Scientist: What surface does this 87-residue minibinder cover on its target, a heavy-metal-associated domain-containing protein from the Terrabacteria group?

Target sequence: MTLSTTEHATLHAPDISCGHCVSTVQDAVGKLDGVSQVHASAETKFVDVDFDPTATSVESISRTLADAGYPVQS

Starting binder: SNSNRRARRRERFGERYGRRLEEAKGLGGIEERARSLIEVLREMKELAVEEEDRKEIEAMEKTAERLARQNNPNVAPLIEDALDFIA

The two are predicted to dock like this:
């Protein structure tokens, strides 16, 4: 992984309820190649992701969230 | 305040549902765990007095139903969230 490119995405996953769901979401997204940081909030229901766009994409991140049970709304 | 609402949730739900949620964690399959969790959440929803509590219970119920349809193992951490909600 190079540090030359990093993008930020904010995704709305309205079904995130409490801290264990936050950990589930962060672990699933954090395992994707190209994701360098992920933060999910049960209060705001937003998932903030820093990622390398040559290694992954917003579409891949969104699919990962949906597969974990927390689909993105947009 | 949030601390007062937490104490009221504990008083209203904790003794009644704490053991059932702990038992749900020990069920052998995802479907069995989800079904037990959904039953508890529906009862909690009917017992809820405060609208913010009812909305949060409804969100967990909706998620539990989705996870059940997906046969999704994330039912387990959702049970933990329900336990934390009433603790």
């Amino acid at each position: 992984m190079t540090l030359s490119t990093t993008e930020h995405a904010t995704l709305h996953a309205p079904d995130i309820s409490c801290g264990h769901c936050v950990s589930t979401v962060q672990d699933a997204v954090g395992k994707l190649d190209g994701v360098s940081q992920v933060h999910a909030s049960a209060e705001t229901k937003f998932v903030d992701v820093d990622f390398d766009p040559t290694a992954t994409s917003v579409e891949s991140i969104s699919r990962t969230l949906a597969d974990a049970g927390y689909p993105v709304q947009s | 305040s949030n601390s007062n609402r937490r104490a009221r949730r504990r008083e209203r739900f904790g003794e009644r549902y704490g053991r059932r949620l702990e038992e749900a964690k020990g069920l052998g399959g995802i479907e069995e765990r989800a079904r037990s969790l959904i039953e508890v959440l529906r009862e909690m929803k009917e017992l809820a007095v405060e609208e913010e509590d009812r909305k949060e219970i409804e969100a967990m119920e909706k998620t539990a139903e989705r996870l059940a349809r997906q046969n999704n193992p994330n039912v387990a951490p959702l049970i933990e969230d329900a336990l934390d909600f009433i603790a």

Colleague: It covers parts of two helices and their neighboring loops. All structures and binding effects here are computed, not measured. From binder helix 3, K62 and R66 form salt bridges with target D15, while T63 rests against target Y70. Binder N72, in a loop, and N74, in helix 4, hydrogen-bond to the target backbone. Further along helix 4, P77, E80, D81 and D84 gather around target H20.

Scientist: Should Q70S go into the affinity-maturation round?

Colleague: No; it is predicted to undermine binding. Binder Q70, in helix 3, only grazes target A66 and G69, yet with serine the binder has no reliable placement. Glutamine's reach may matter, though such light contacts hardly explain the loss.

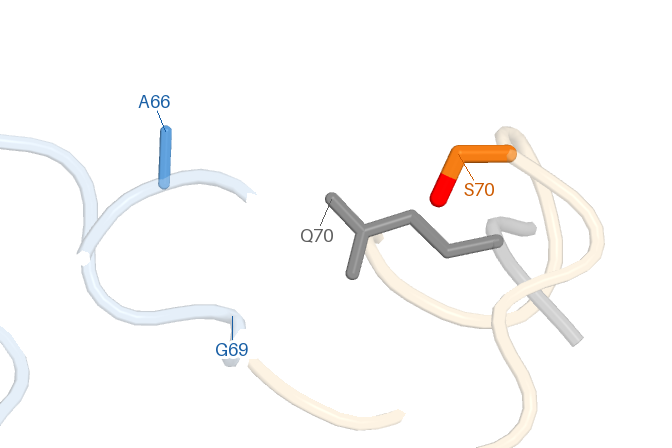
Q70S beside target A66 and G69, with the old side chain gray, the new one orange and target residues blue. Here and below, any dashes link polar atoms that lie close in one sampled model; the description keeps to bonds found in a majority of the models.

Scientist: I only have budget for variants that improve binding. Does E56D qualify?

Colleague: It doesn't; predicted binding is about flat. E56, in binder helix 3, has no stable partner, while aspartate forms a salt bridge with target K45. Exposed charge pairs often gain little over contact with water, which may apply here. E56 stays.

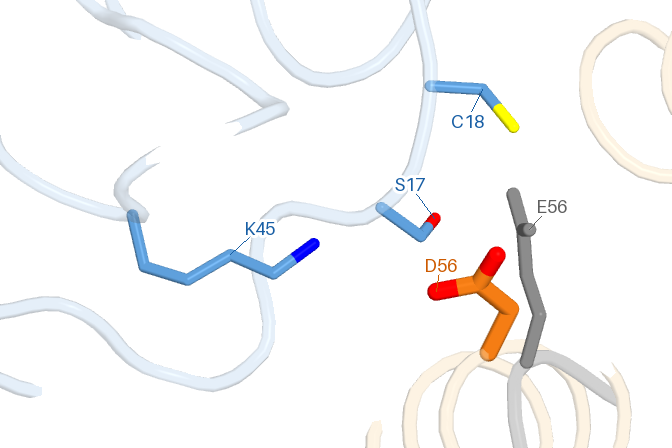
E56D with target S17, C18 and K45.

Scientist: I'm thinking about D81G for the binder. Worth it?

Colleague: Probably, yes. A large gain in binding is predicted, making this the baseline, the design that further swaps build on. D81 lies against target C18 and H20, hydrogen-bonding to H20 and to the backbone of H20 and C21. Glycine merely brushes C18 and H20, while binder E56 now meets target S17. Perhaps crowding or burying the aspartate costs more than its hydrogen bonds repay.

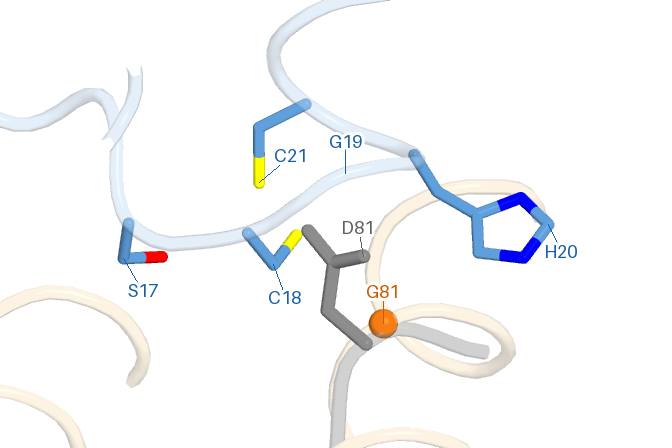
D81G with target S17, C18, G19, H20 and C21.

Scientist: Would the N72I variant be a stronger or a weaker candidate?

Colleague: Much weaker, by prediction. The binder's loop asparagine hydrogen-bonds to the backbone of target D67. Isoleucine's side chain cannot do that, which may be why no dependable binding arrangement emerges.

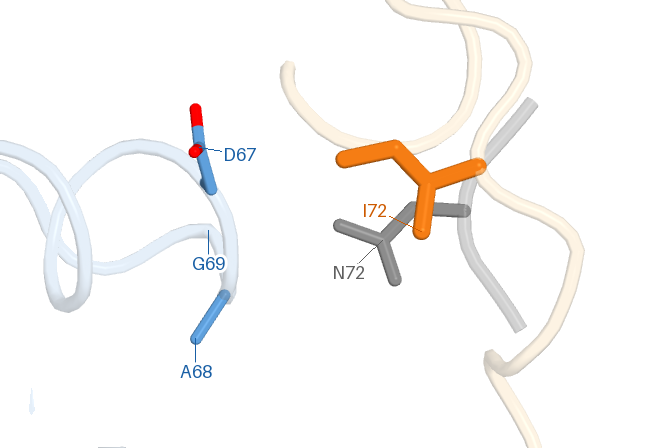
N72I overlaid on the earlier design's pose, with target D67, A68 and G69.

Scientist: I'm planning to introduce G29S and T63V together. What happens to binding?

Colleague: Predicted binding increases, and both join the baseline. Binder loop position 29 has no lasting target contact either way. V63 keeps threonine's contact with target Y70 and adds D15, while binder E56 loses its packing against target S17. Replacing a hydroxyl with a methyl may suit the aromatic ring, but neither swap can be credited alone.

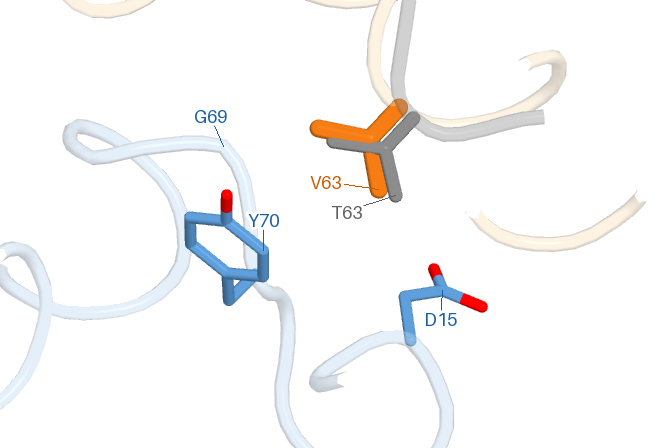
T63V with target D15, G69 and Y70.

Scientist: Should E80L with G81A go into the maturation round?

Colleague: No; the pair is expected to weaken binding. In binder helix 4, L80 leans on target H20 as glutamate does, and A81 presses against target C18 and H20, which glycine scarcely reaches. Even a methyl may crowd that spot, though losing the charge at 80 could also be responsible.

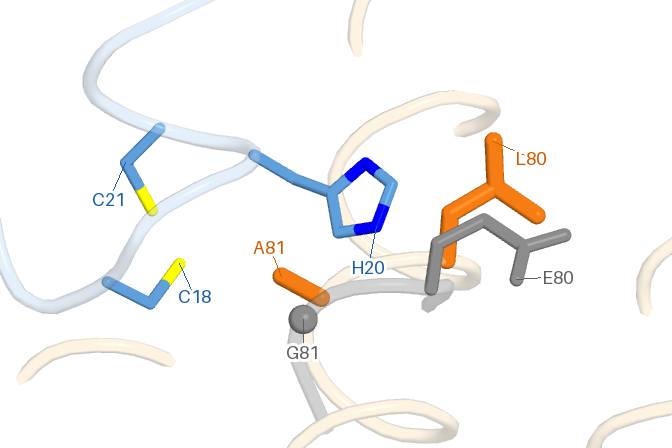
G81A and E80L with target C18, H20 and C21.

Scientist: Does M60T with D84N earn a place in my budget?

Colleague: It doesn't; computed binding goes down. In binder helix 3, T60 turns methionine's faint contact with target S17 into a hydrogen bond, and E56 settles against that serine too. In helix 4, however, N84 loses aspartate's hydrogen bond to target H20. That loss may outweigh the gains, but the two swaps' effects can't be separated.

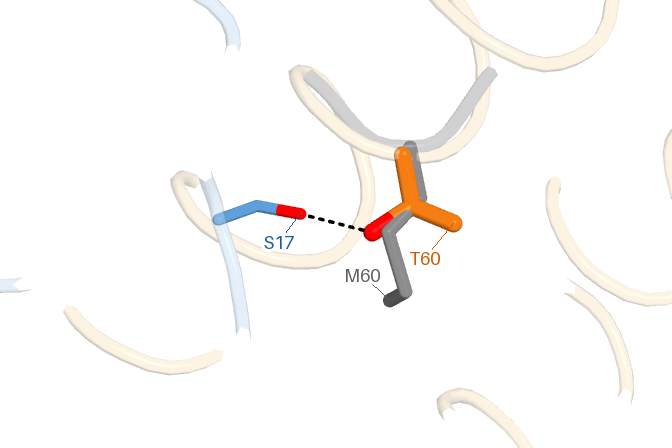
M60T with target S17.

Scientist: Is E80D worth making?

Colleague: Not for binding; no real change is expected, so E80 stays. Either acid on binder helix 4 rests against target H20, suggesting that this contact tolerates a shorter side chain.

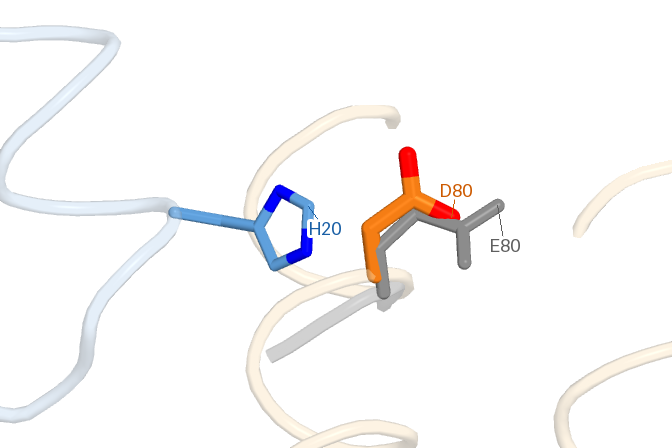
E80D with target H20.

Scientist: Would V63L make a stronger or a weaker candidate?

Colleague: Far weaker, the prediction says. Binder V63 fits against target D15 and Y70, whereas leucine leaves the complex uncertain. Its extra carbon and different branching may keep helix 3 from seating.

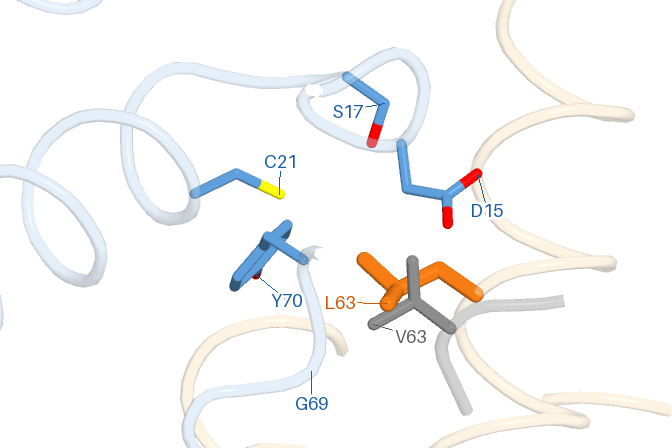
V63L with target D15, S17, C21, G69 and Y70.

Scientist: What happens to binding if I introduce N74Q?

Colleague: Modelled binding decreases sharply. Binder N74 sits against target T24 and hydrogen-bonds to the backbone of A68. Glutamine touches A68 but loses both original interactions. The added methylene probably carries the amide past its partner.

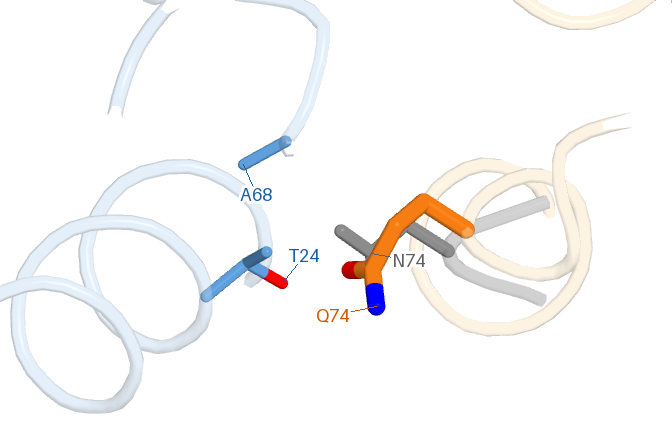
N74Q with target T24 and A68.

Scientist: Should V63S go forward for maturation?

Colleague: No; it is predicted to undermine binding badly. Valine's packing against target D15 and Y70 gives way to an unreliable fit. Serine is small and polar, so it likely offers too little nonpolar surface.

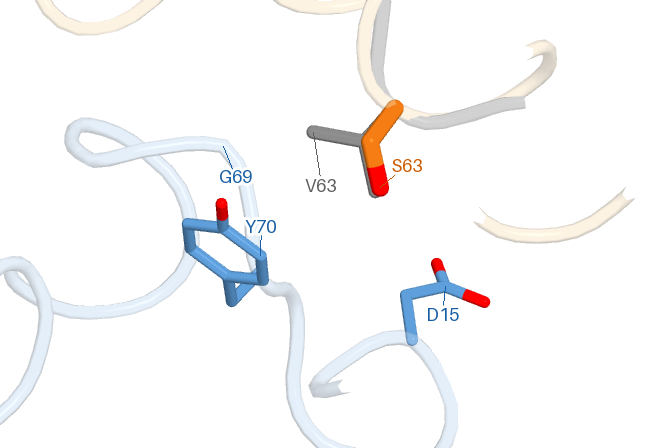
V63S overlaid on the earlier design's pose, with target D15, G69 and Y70.

Scientist: Does V63M with N74M qualify for the budget?

Colleague: It doesn't; predicted binding drops steeply, with no convincing complex. Methionine is longer than the valine facing target D15 and Y70, and it lacks the amide that binder N74 offers the backbone of target A68. Either swap could be to blame.

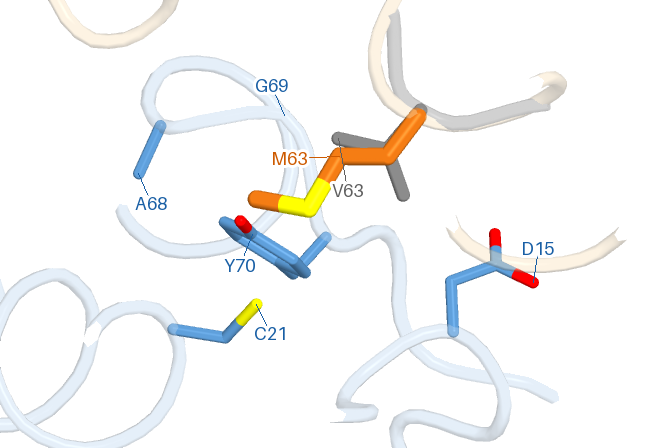
V63M overlaid on the earlier design's pose, with target D15, C21, A68, G69 and Y70.

Scientist: I'm considering K62R. Worth it?

Colleague: Probably, yes. A large gain is predicted, and R62 enters the baseline. Both lysine and arginine lie against target D15 and form a salt bridge with it, but now binder A59 meets D15 as well. Arginine's flat guanidinium group can engage both carboxylate oxygens, which may seat helix 3 better.

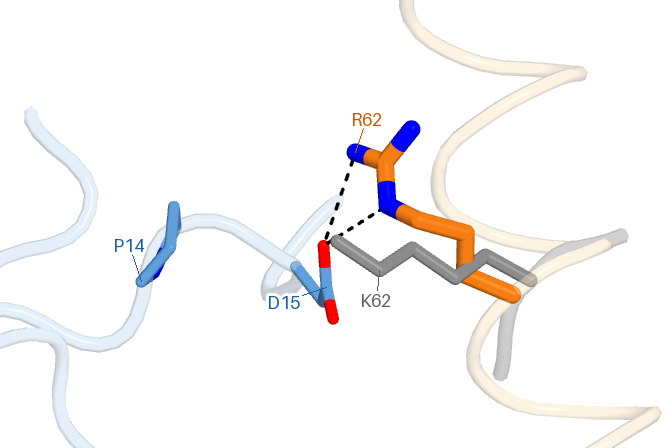
K62R with target P14 and D15.

Scientist: Is the A59L variant a stronger or a weaker candidate?

Colleague: Weaker, as modelled. This helix 3 swap trades alanine's contact with target D15 for one with S17. The larger side chain may not fit as closely beside D15.

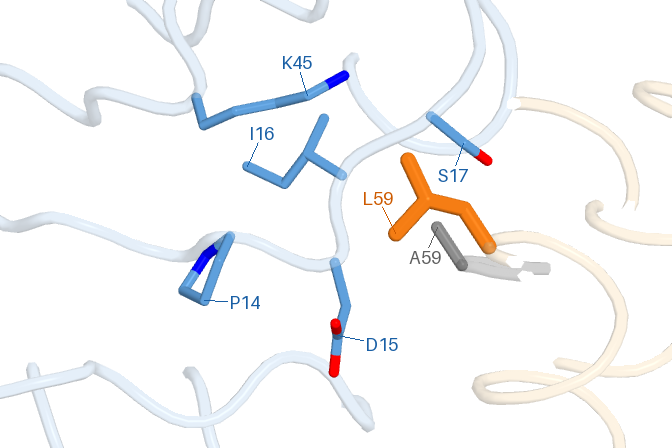
A59L with target P14, D15, I16, S17 and K45.

Scientist: Suppose I introduce V63F and N72K. What happens to binding?

Colleague: It is predicted to fall greatly, and the binder's position becomes doubtful. Phenylalanine may be too bulky for valine's place against target D15 and Y70, and lysine may not reproduce asparagine's bond to the target backbone at D67. Their shares are unknown.

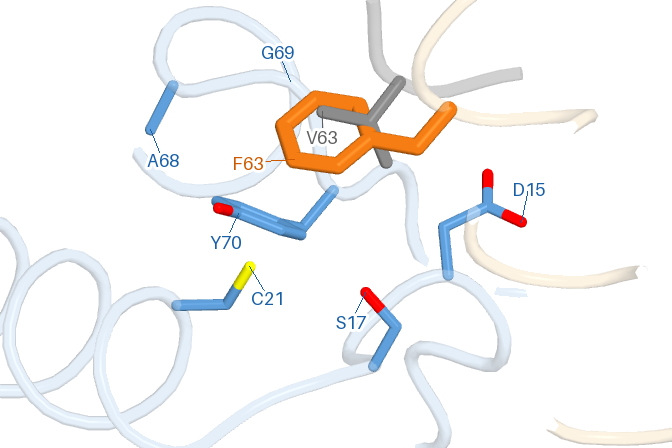
V63F with target D15, S17, C21, A68, G69 and Y70.

Scientist: With R62 in the baseline, should V63L go into the maturation round?

Colleague: No; a large loss of binding is predicted again. No trustworthy arrangement replaces valine's contacts with target D15 and Y70, so the neighboring arginine apparently doesn't make up for leucine's shape.

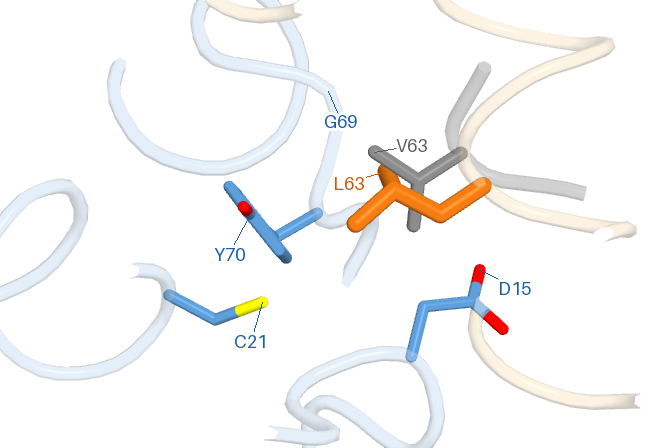
V63L with target D15, C21, G69 and Y70.

Scientist: Does E50D merit some of my budget?

Colleague: It doesn't; computed binding is essentially level. Neither acid in this binder loop holds a contact with the target, so the swap presumably leaves the interface alone. E50 stays.

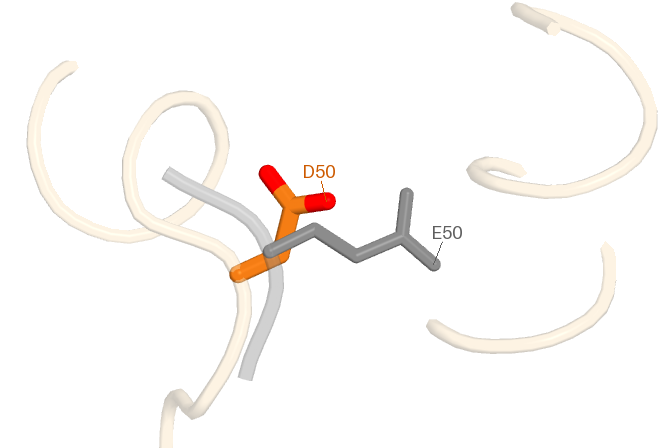
E50D, with no target residue close enough to draw.

Scientist: How about E56L? Worth it?

Colleague: Probably not; binding is predicted to fall a long way. Leucine in helix 3 sits against target S17, which glutamate only skims, but binder R62 loses its packing against target D15. The new contact may come at the expense of a more valuable one.

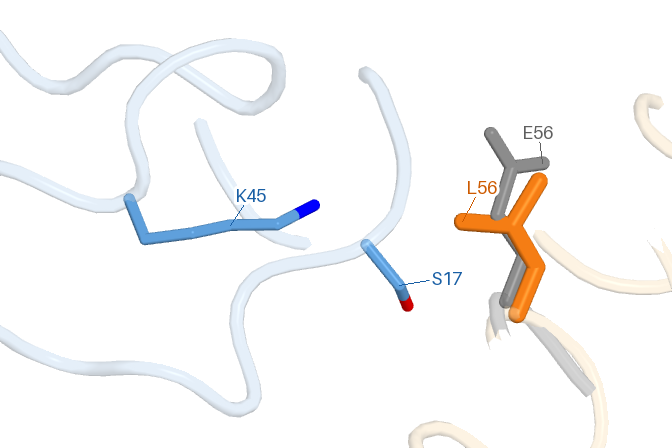
E56L with target S17 and K45.

Scientist: Would L78P with D84F be stronger or weaker?

Colleague: Much weaker in the prediction, with no credible docking. Binder L78 lightly touches target C21 and Y70, and binder D84 hydrogen-bonds to target H20. Proline may distort helix 4, while phenylalanine cannot keep that bond. Either or both could matter.

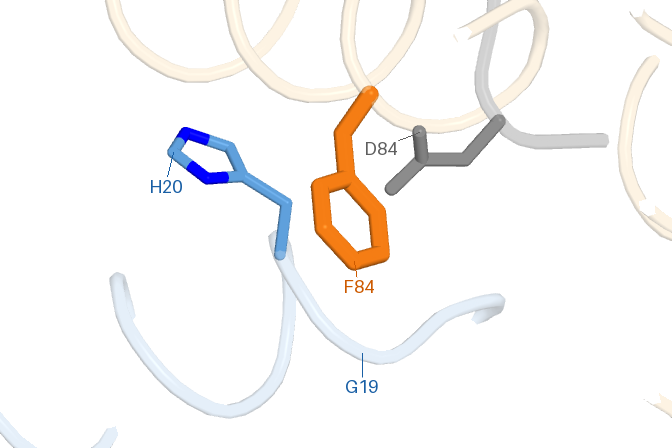
D84F with target G19 and H20.

Scientist: Which design comes out best overall?

Colleague: The one carrying G29S, K62R, T63V and D81G. It is predicted to bind far better than the start, with a confidently modelled interface.

Its sequence: SNSNRRARRRERFGERYGRRLEEAKGLGSIEERARSLIEVLREMKELAVEEEDRKEIEAMERVAERLARQNNPNVAPLIEGALDFIA

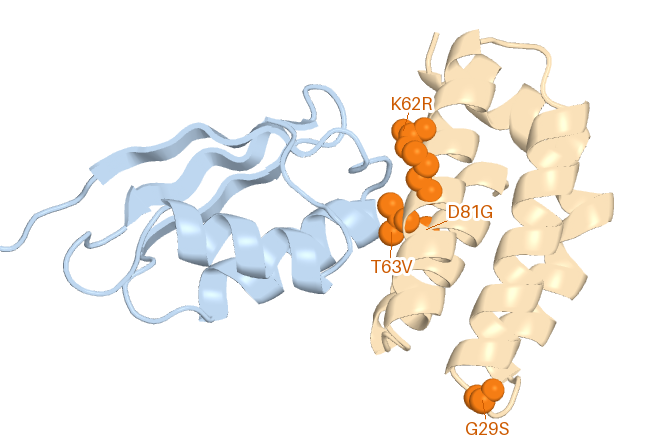
The whole final complex, with the target pale blue, the binder pale orange and side chains that differ from the start as orange spheres.

Scientist: So what does this target want from a binder?

Colleague: The predictions favor surrounding target D15 with binder arginines at 62 and 66 and a small alanine at 59. R66 also lies against target G69 and P71 and bonds to the G69 backbone. At binder 63, facing target Y70, they favor compact valine, although its gain comes paired with G29S. Leucine and serine both fare badly there.

They also favor amides that reach the target backbone: in the final model, binder Q70, N72 and N74 bond to target A66, D67 and A68 respectively. Around target H20, they support glycine at binder 81, either acid at 80 and, less certainly, aspartate at 84.

They argue against leucine at binder 56 or 59, aspartate at 81, and the tested replacements for those three amides. An added contact doesn't guarantee better predicted binding, and beside target C18 and H20, leaving room appears to serve better.